Target (a globin from *Biomphalaria glabrata*; the sequence may be one domain of it): SLSDADKKALDASWKKLTAGADGKKNAGINLVLWMFANVPNMRAQFSKFNANQSDDALKGDAEFIKQVNVIVAALDGLLQSVNNPGQLQANLDKLAKSHVNLKIGLEFFGPLQQNIHSFIESALGVGAGSDEPKAWGNLIAAFNETLKKA
Starting binder, a 72-residue minibinder: SIEEYKRRLYERMRTADDVLAVVEEAEEKAERIAEAEEGEGGEEAEELAEEILQVVFDVAVDLYPEYRRDRQ

Backbone model:
Amino acid sequence: SLSDADKKALDASWKKLTAGADGKKNAGINLVLWMFANVPNMRAQFSKFNANQSDDALKGDAEFIKQVNVIVAALDGLLQSVNNPGQLQANLDKLAKSHVNLKIGLEFFGPLQQNIHSFIESALGVGAGSDEPKAWGNLIAAFNETLKKA
Amino acid sequence: SIEEYKRRLYERMRTADDVLAVVEEAEEKAERIAEAEEGEGGEEAEELAEEILQVVFDVAVDLYPEYRRDRQ
């Protein structure tokens, strides 16, 4: 479960990550490219575009951008629910069910939980042990606990 | 009805060149609804605003499989 400190850190960090023109799109691009580089076999899960292209080529690939925008929309909606515990859990349940139906499980989300702190540390320029990377790890942990029960 | 709104939003998001523009439009609508109905009607407006935001999330999750590799 997420503490009050986790919820505050998630809200503040998401606002920073998505700030500026095209902020949500850019945050999504950075996250997905980071996942491609840091989560084994993640690229193979996408067939609507060539996921093995360079980062620059992916940024110009309309199908990649569509997928990024859908991922960001879902993540943004999840983060909007963090202050409503019943709704947050319902949204985690829906996400987990969707991924179980796609046969995407802890082989991908385990490494994500382990390493998401590194992405957040780099993106925000904060050190290990800061509230923001810890909160994102705890969010993924909550999703992974839901995924185990699905 | 909320189901018809969801169906229309799904098609808009599925076909849009800029999915996030559609999402932000829906979020602004929810915000306007929540702000405009302060006072006695505020609970119903807040509930409607929350339903709109929930529909956006639901549609985004439903669209995710269209961009994934088919299972082998």

Globins are best known as heme proteins that bind oxygen. The patch used here is mostly helical. One stretch runs from the target's Lys66 to Gln80, another from Gln87 to Leu102, with Lys24 and Lys25 at one edge and a loop around Phe46 at the other. It mixes greasy residues (Val70, Ile71, Ala74, Leu78, Leu95, Leu102) with lysines and polar side chains. The binder meets it mainly through its second and third helices. Everything below, structures and outcomes alike, is a model's prediction: plausible, but not tested in the lab. Each round changes the current lead, and a new version takes over only if it is predicted to be better.

Round 1 makes two mutations in helix 3: Tyr64 to Phe and Tyr67 to Phe. Tyr64 packs against the target's Val70, Ile71, His99 and Leu102, while Tyr67 lies on Lys66, Gln67 and Val70. The pair brings a predicted gain and becomes the current lead. Phe67 keeps its neighbors; Phe64 now meets Phe46, Gln67, Ile71 and Leu102, and its backbone hydrogen-bonds to Gln67. Nearby, Arg68 picks up contacts with the 45–48 loop as Arg69 loses some. Neither tyrosine hydroxyl had a hydrogen bond to the target, so removing both probably costs little and leaves a greasier surface.

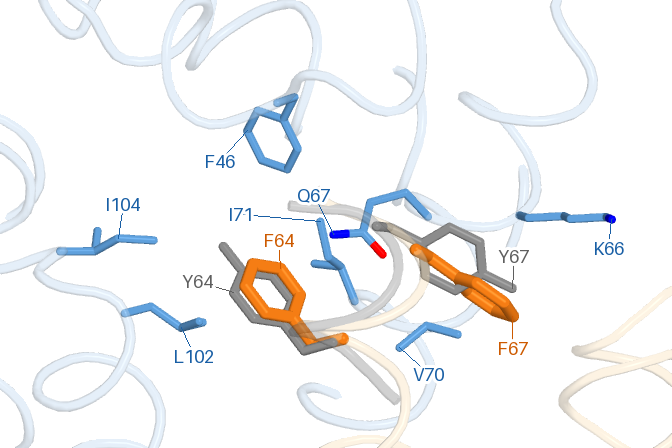
Tyr64 to Phe and Tyr67 to Phe, near the target's Phe46, Gln67, Ile71 and Leu102; old side chains are gray, new ones orange and target residues blue. Dashes in these pictures mark polar contacts in a single prediction; a bond that most other predictions lack is treated as absent in the text.

Round 2 pairs Val23 to Leu with Phe57 to Met. Val23, in helix 2, only grazes the target's Ala73. Phe57, in helix 3, is far busier, covering Ala74, Gly77, Leu78, Asn91, Lys94 and Leu95. The double mutant ranks much lower, and the lead stays. The model no longer settles on a trustworthy placement for the binder, so there are no new contacts to read. Losing the flat aromatic ring at 57 may contribute, but the two changes can't be separated.

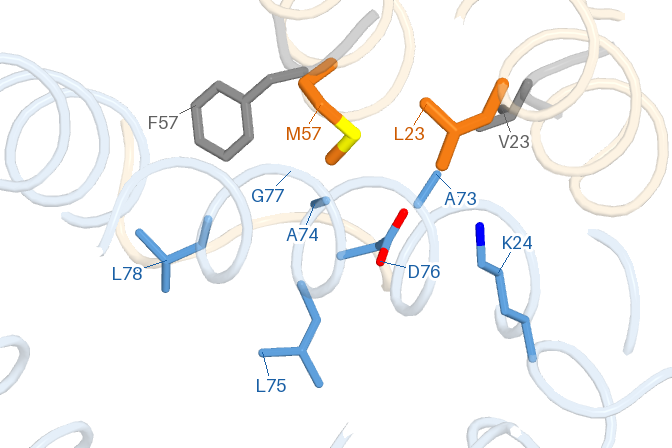
Phe57 to Met and Val23 to Leu, laid onto the earlier pose, with the target's Ala73, Ala74, Gly77 and Leu78.

Round 3 returns to Phe57, this time as Asp, together with Phe67 to Arg. Phe57 still fills the area between Ala74 and Leu95, and Phe67 still rests on Lys66, Gln67 and Val70. This version is predicted to bind far worse, with no reliable docked arrangement, and is dropped. Both mutations put charge where an aromatic ring sat against partly greasy surface, a likely handicap, though either could be the main culprit.

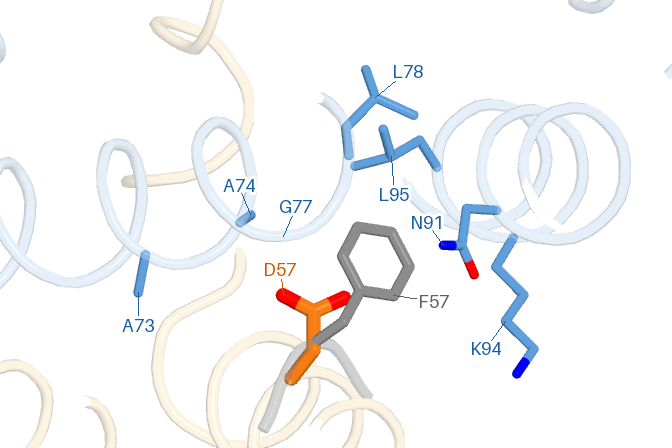
Phe57 to Asp, laid onto the earlier pose, with the target's Ala74, Leu78, Lys94 and Leu95.

In round 4, Asp18 becomes Asn and Phe57 becomes Ile. Asp18 sits in the loop before helix 2 and makes only slight contact with the target's Asn69; Phe57 has the same broad contacts as before. The result is another large predicted loss, and the lead is unchanged. Once more the binder has no dependable position on the target. Isoleucine is greasy but smaller than phenylalanine and has no ring, so it may cover less of this surface, with the caveat that Asp18 changed too.

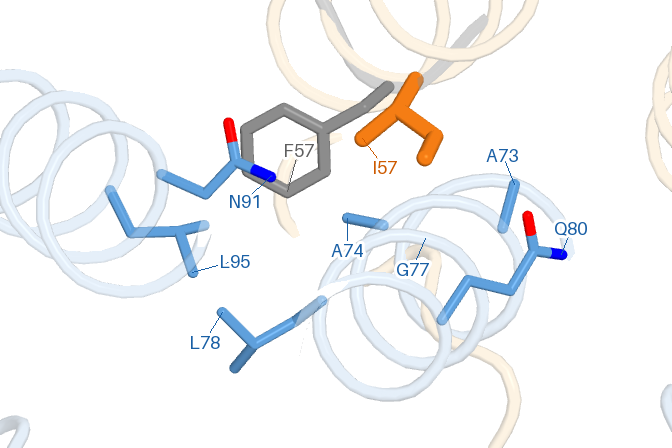
Phe57 to Ile, laid onto the earlier pose, with the target's Ala74, Gly77, Leu78 and Leu95.

Round 5 is a single mutation, Leu20 to His. Leu20, in helix 2, nestles among the target's Lys24, Lys25, Asn69, Val72 and Ala73. The histidine version underperforms badly in silico and isn't carried forward; the predicted binding arrangement is lost. Because nothing else changed, the loss belongs to this position. A polar ring is probably a poor replacement for a compact greasy side chain beside Val72 and Ala73.

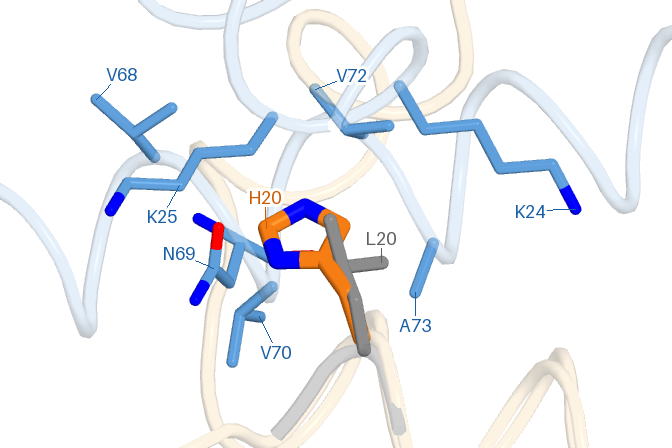
Leu20 to His, laid onto the earlier pose, with the target's Lys24, Lys25, Asn69, Val72 and Ala73.

Round 6 combines Leu53 to Arg with Phe64 back to Tyr. Leu53, in helix 3, just brushes the target's Gln80. Phe64 touches Phe46, Gln67, Ile71 and Leu102. The prediction is a draw, so the lead stays. Arg53 also only brushes Gln80, while Tyr64 keeps the backbone hydrogen bond to Gln67 and most of its packing but lets go of Phe46. The hydroxyl at 64 seems to matter little here, unless the other mutation is hiding an effect.

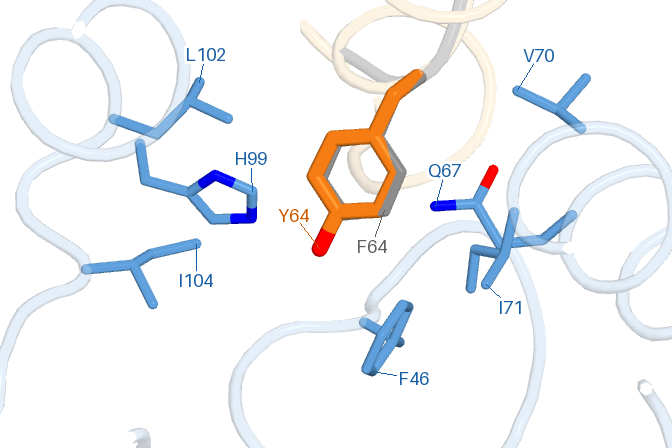
Phe64 to Tyr, with the target's Phe46, Gln67, Ile71 and Leu102.

Round 7 changes Asp18 to Glu and Leu20 to Gln. Asp18 has its faint contact with Asn69, and Leu20 its snug place by the two lysines, Val72 and Ala73. The pair is expected to hurt binding severely, and the lead holds. No convincing pose survives. Glutamine, like the histidine of round 5, is polar where leucine was greasy, which probably counts against it, although Asp18 can't be cleared of blame.

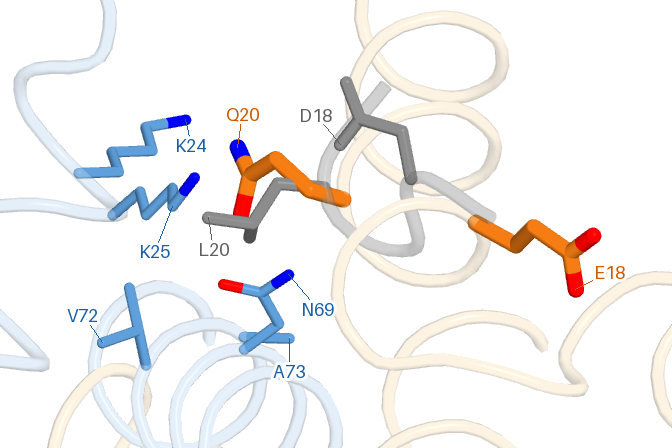
Leu20 to Gln and Asp18 to Glu, laid onto the earlier pose, with the target's Lys24, Asn69, Val72 and Ala73.

Round 8 tries Glu27 to Lys with Phe67 to Trp. Glu27, in helix 2, forms a salt bridge with the target's Lys24 and a hydrogen bond to Gln80, but lies near the like-charged Asp76. Phe67 sits on Lys66, Gln67 and Val70. The combination ranks lower, and the lead is kept. Lys27 reverses the picture, pairing with Asp76 but crowding Lys24. Trp67 packs only on Gln67, and Phe64 shifts off Phe46 and Gln67 toward Val70 and Ala74. The larger ring may fit less well, but the charge swap is tangled up with it.

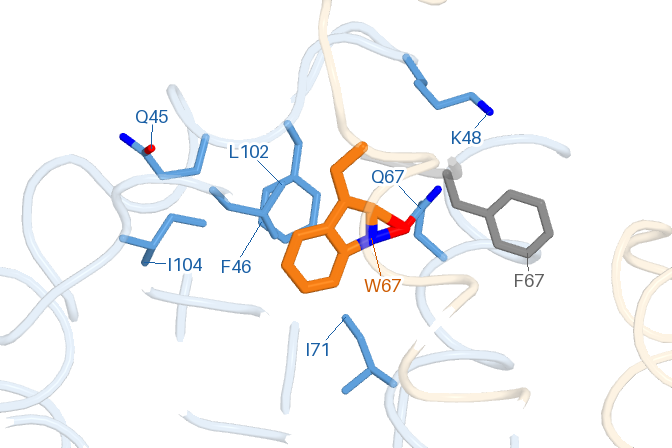
Phe67 to Trp, with the old binder laid onto the new pose and the target's Phe46, Gln67, Ile71 and Leu102.

Round 9 changes Arg69 to Gln. Arg69 lies in the tail after helix 3 and has only light contact with the target's Ala44, Gln45, Ser47 and Lys48. Even so, the predicted loss is large, the pose is no longer dependable, and the lead stays. Glutamine gives up a positive charge, but such thin contacts don't explain so big a drop.

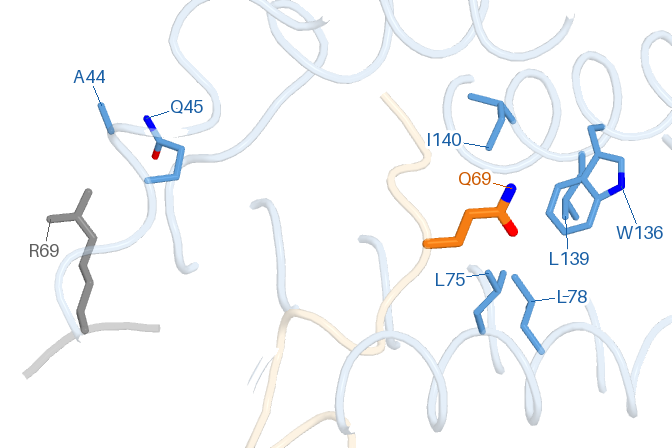
Arg69 to Gln, laid onto the earlier pose, with the target's Ala44, Gln45, Leu75 and Leu78.

Round 10 swaps Gln54 for Leu. This helix 3 side chain hydrogen-bonds to the target's Gln87 and Asn91. The leucine version is predicted to bind much worse, without a credible pose, so the lead survives. Leucine can't make hydrogen bonds through its side chain, which probably leaves two polar target residues unsatisfied.

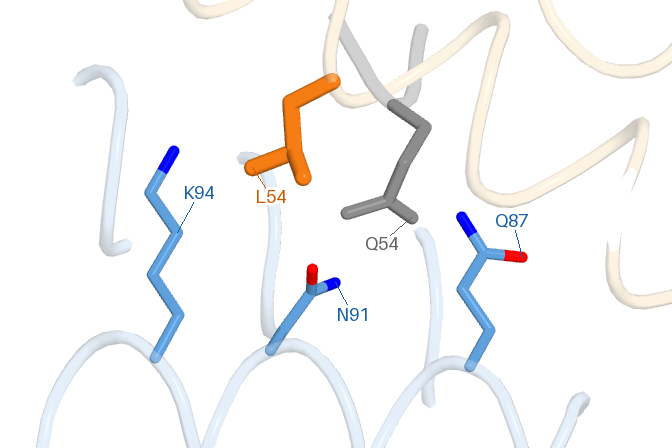
Gln54 to Leu, with the target's Gln87, Asn91 and Lys94.

Round 11 replaces Pro65 with Glu. Pro65, in helix 3, touches only the target's Leu102. The mutation outperforms in silico and becomes the current lead. Glu65 hydrogen-bonds to Ser98 and Asn101 and packs on Asn101 and Leu102. Elsewhere there is some trading: Phe64 reaches His99 but leaves Phe46, and Asp58 loses a salt bridge with Lys94. The likely benefit is a side chain that can answer the polar groups proline could not.

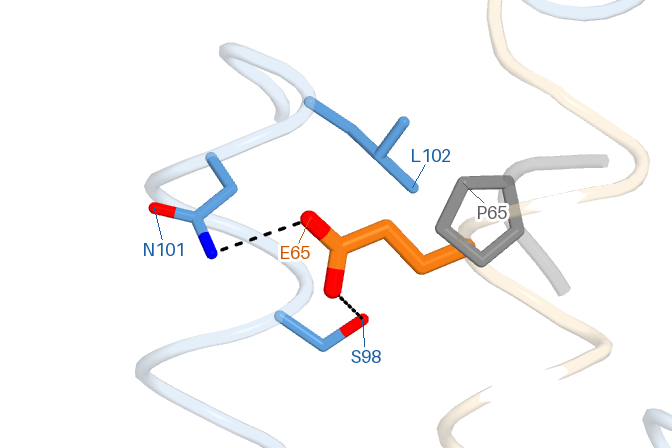
Pro65 to Glu, with the target's Ser98, Asn101 and Leu102.

Round 12 puts Ala60 to Pro together with Phe67 to Leu, both in helix 3. Ala60 fits closely against the target's Ala73 and Ala74; Phe67 lies on Lys66 and Val70. The outcome is a steep predicted loss, with no trustworthy complex, and the lead remains. Proline tends to disrupt a helix, a plausible cause, but the smaller side chain at 67 may also play a part.

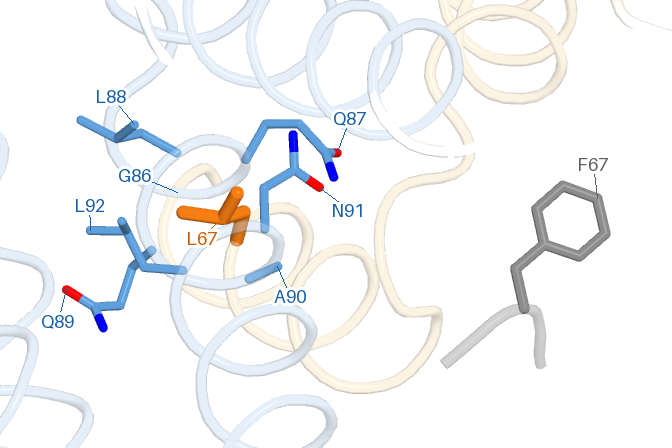
Phe67 to Leu, laid onto the earlier pose, with the target's Gln87, Leu88, Asn91 and Leu92.

Round 13 turns the binder's Glu24, in helix 2, into Gln. The glutamate makes only marginal contact with the target's Lys24. The two versions are predicted to be level, and the lead stays. Gln24 has no steady contact with the target. With so little contact to begin with, losing the negative charge probably has little to act on.

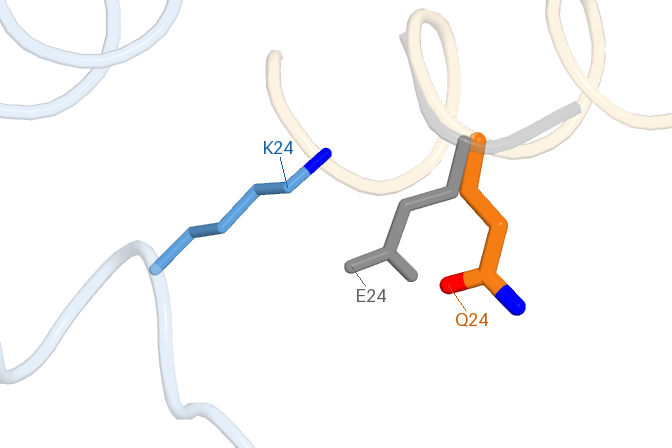
Glu24 to Gln, with the target's Lys24.

Round 14 changes Arg68 to Met. Near the end of helix 3, the arginine side chain hydrogen-bonds to the backbone of the target's Gln45 and packs on Phe46, Gln67 and Leu102. Methionine ranks higher and becomes the current lead. It packs on Gln45, Phe46 and Leu102, and the backbones of Arg14 and Ala16 gain hydrogen bonds to Lys66, though Asp62 loses a salt bridge with Lys94. A flexible, uncharged side chain probably suits Phe46 and Leu102 well enough to outweigh the lost hydrogen bond.

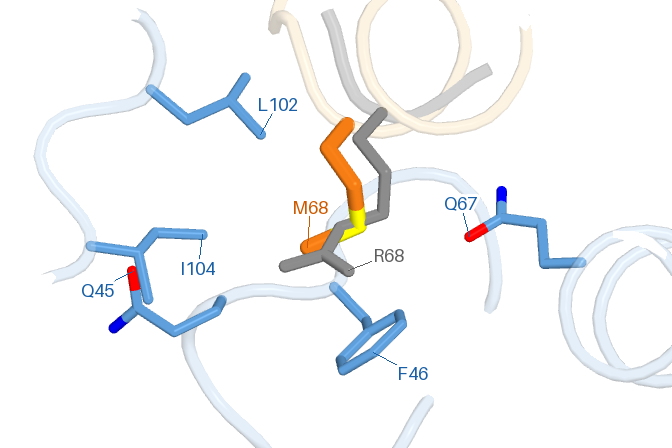
Arg68 to Met, with the target's Gln45, Phe46, Gln67 and Leu102.

Round 15 introduces two tryptophans, Phe57 to Trp and Glu65 to Trp. Phe57 spans Ala74 to Leu95, while Glu65 hydrogen-bonds to Ser98 and Asn101. The double mutant is predicted to bind worse, and the lead stands. Trp57 gains a hydrogen bond to the backbone of Ala74 but loses Leu78. Trp65 keeps Ser98, gives up Asn101 and adds His99 and Ile104, while the new backbone bonds to Lys66 vanish. Extra bulk may disturb the fit, but the contacts don't say which tryptophan matters more.

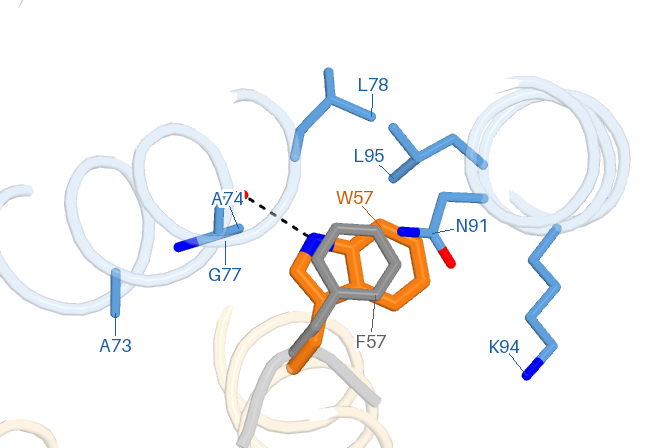
Phe57 to Trp, with the target's Ala74, Gly77, Leu78, Lys94 and Leu95.

Round 16 tests Leu53 to Arg alone. As before, Leu53 barely meets the target's Gln80. The prediction shows no real difference, so the lead is unchanged. Arg53 has equally little contact; farther away, Asp62 gains a salt bridge with Lys94 as Asp58 loses one. A position at the fringe probably has little influence, whether greasy or charged.

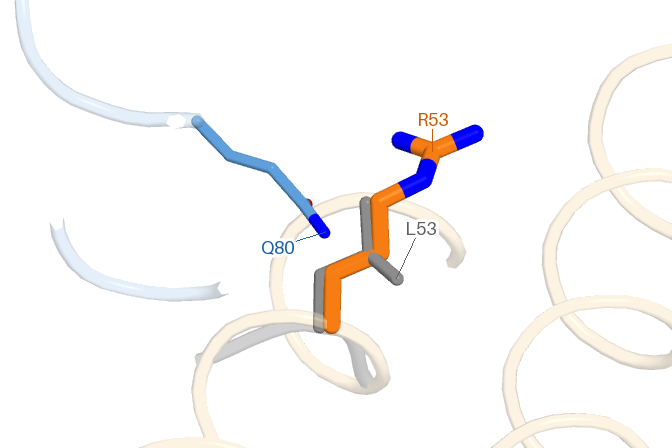
Leu53 to Arg, with the target's Gln80.

Round 17 pairs the binder's Glu24 to Asp with Glu46 to Ala. Neither glutamate has a steady contact with the target. This pair is also expected to perform about the same, and the lead is kept. Asp24 gains a salt bridge with the target's Lys24, Ala46 still touches nothing, and Ala16 loses its backbone bond to Lys66. A salt bridge at this edge may simply add little.

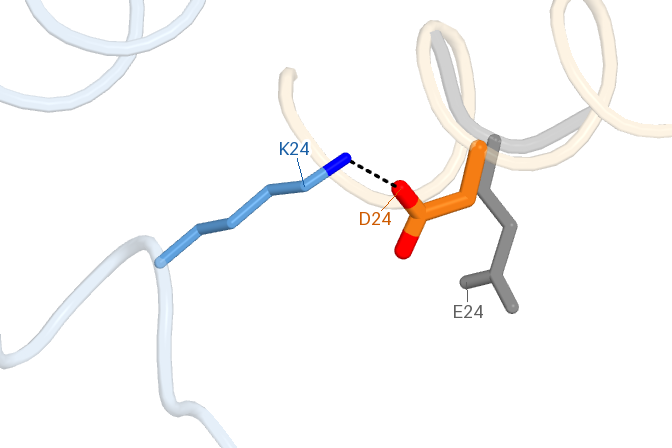
Glu24 to Asp, with the target's Lys24.

The best design overall is therefore the lead from round 14, with Phe64, Glu65, Phe67 and Met68 in place of Tyr, Pro, Tyr and Arg. It is predicted to be far better than the starting binder, with a confidently modelled interface.

Final design: SIEEYKRRLYERMRTADDVLAVVEEAEEKAERIAEAEEGEGGEEAEELAEEILQVVFDVAVDLFEEFMRDRQ

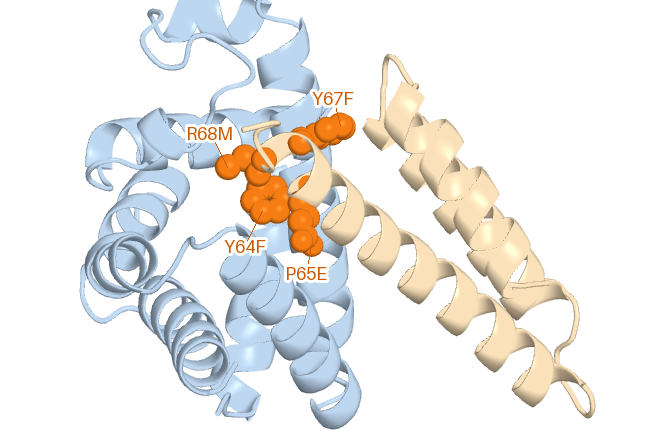
The whole final complex, with the target pale blue, the binder pale orange and the side chains that differ from the start shown as orange spheres.

What do the predictions favor against this target? At the center, they favor phenylalanine at 57, over Ala74, Leu78 and Leu95. Met, Asp, Ile and Trp all fared worse there, though always alongside another mutation. Position 20 needs a compact greasy side chain beside Val72 and Ala73: His failed alone, and Gln failed in a pair. Gln54 should keep its hydrogen bonds to Gln87 and Asn91, and position 65 is best served by Glu, facing Ser98 and Asn101.

Toward the Phe46 loop, Met at 68 beats Arg. Phe works at 67, where Arg, Trp and Leu all appeared in losing pairs, while 64 seems to accept Phe or Tyr. Small Ala60 fits against Ala73 and Ala74, and proline there is a risk. Arg69 is worth keeping, even though its contacts don't show why. Positions 24 and 53 look tolerant, so they offer little to gain. The broad lesson is to match greasy with greasy and polar with polar, and to avoid putting charge or polarity into the greasy center.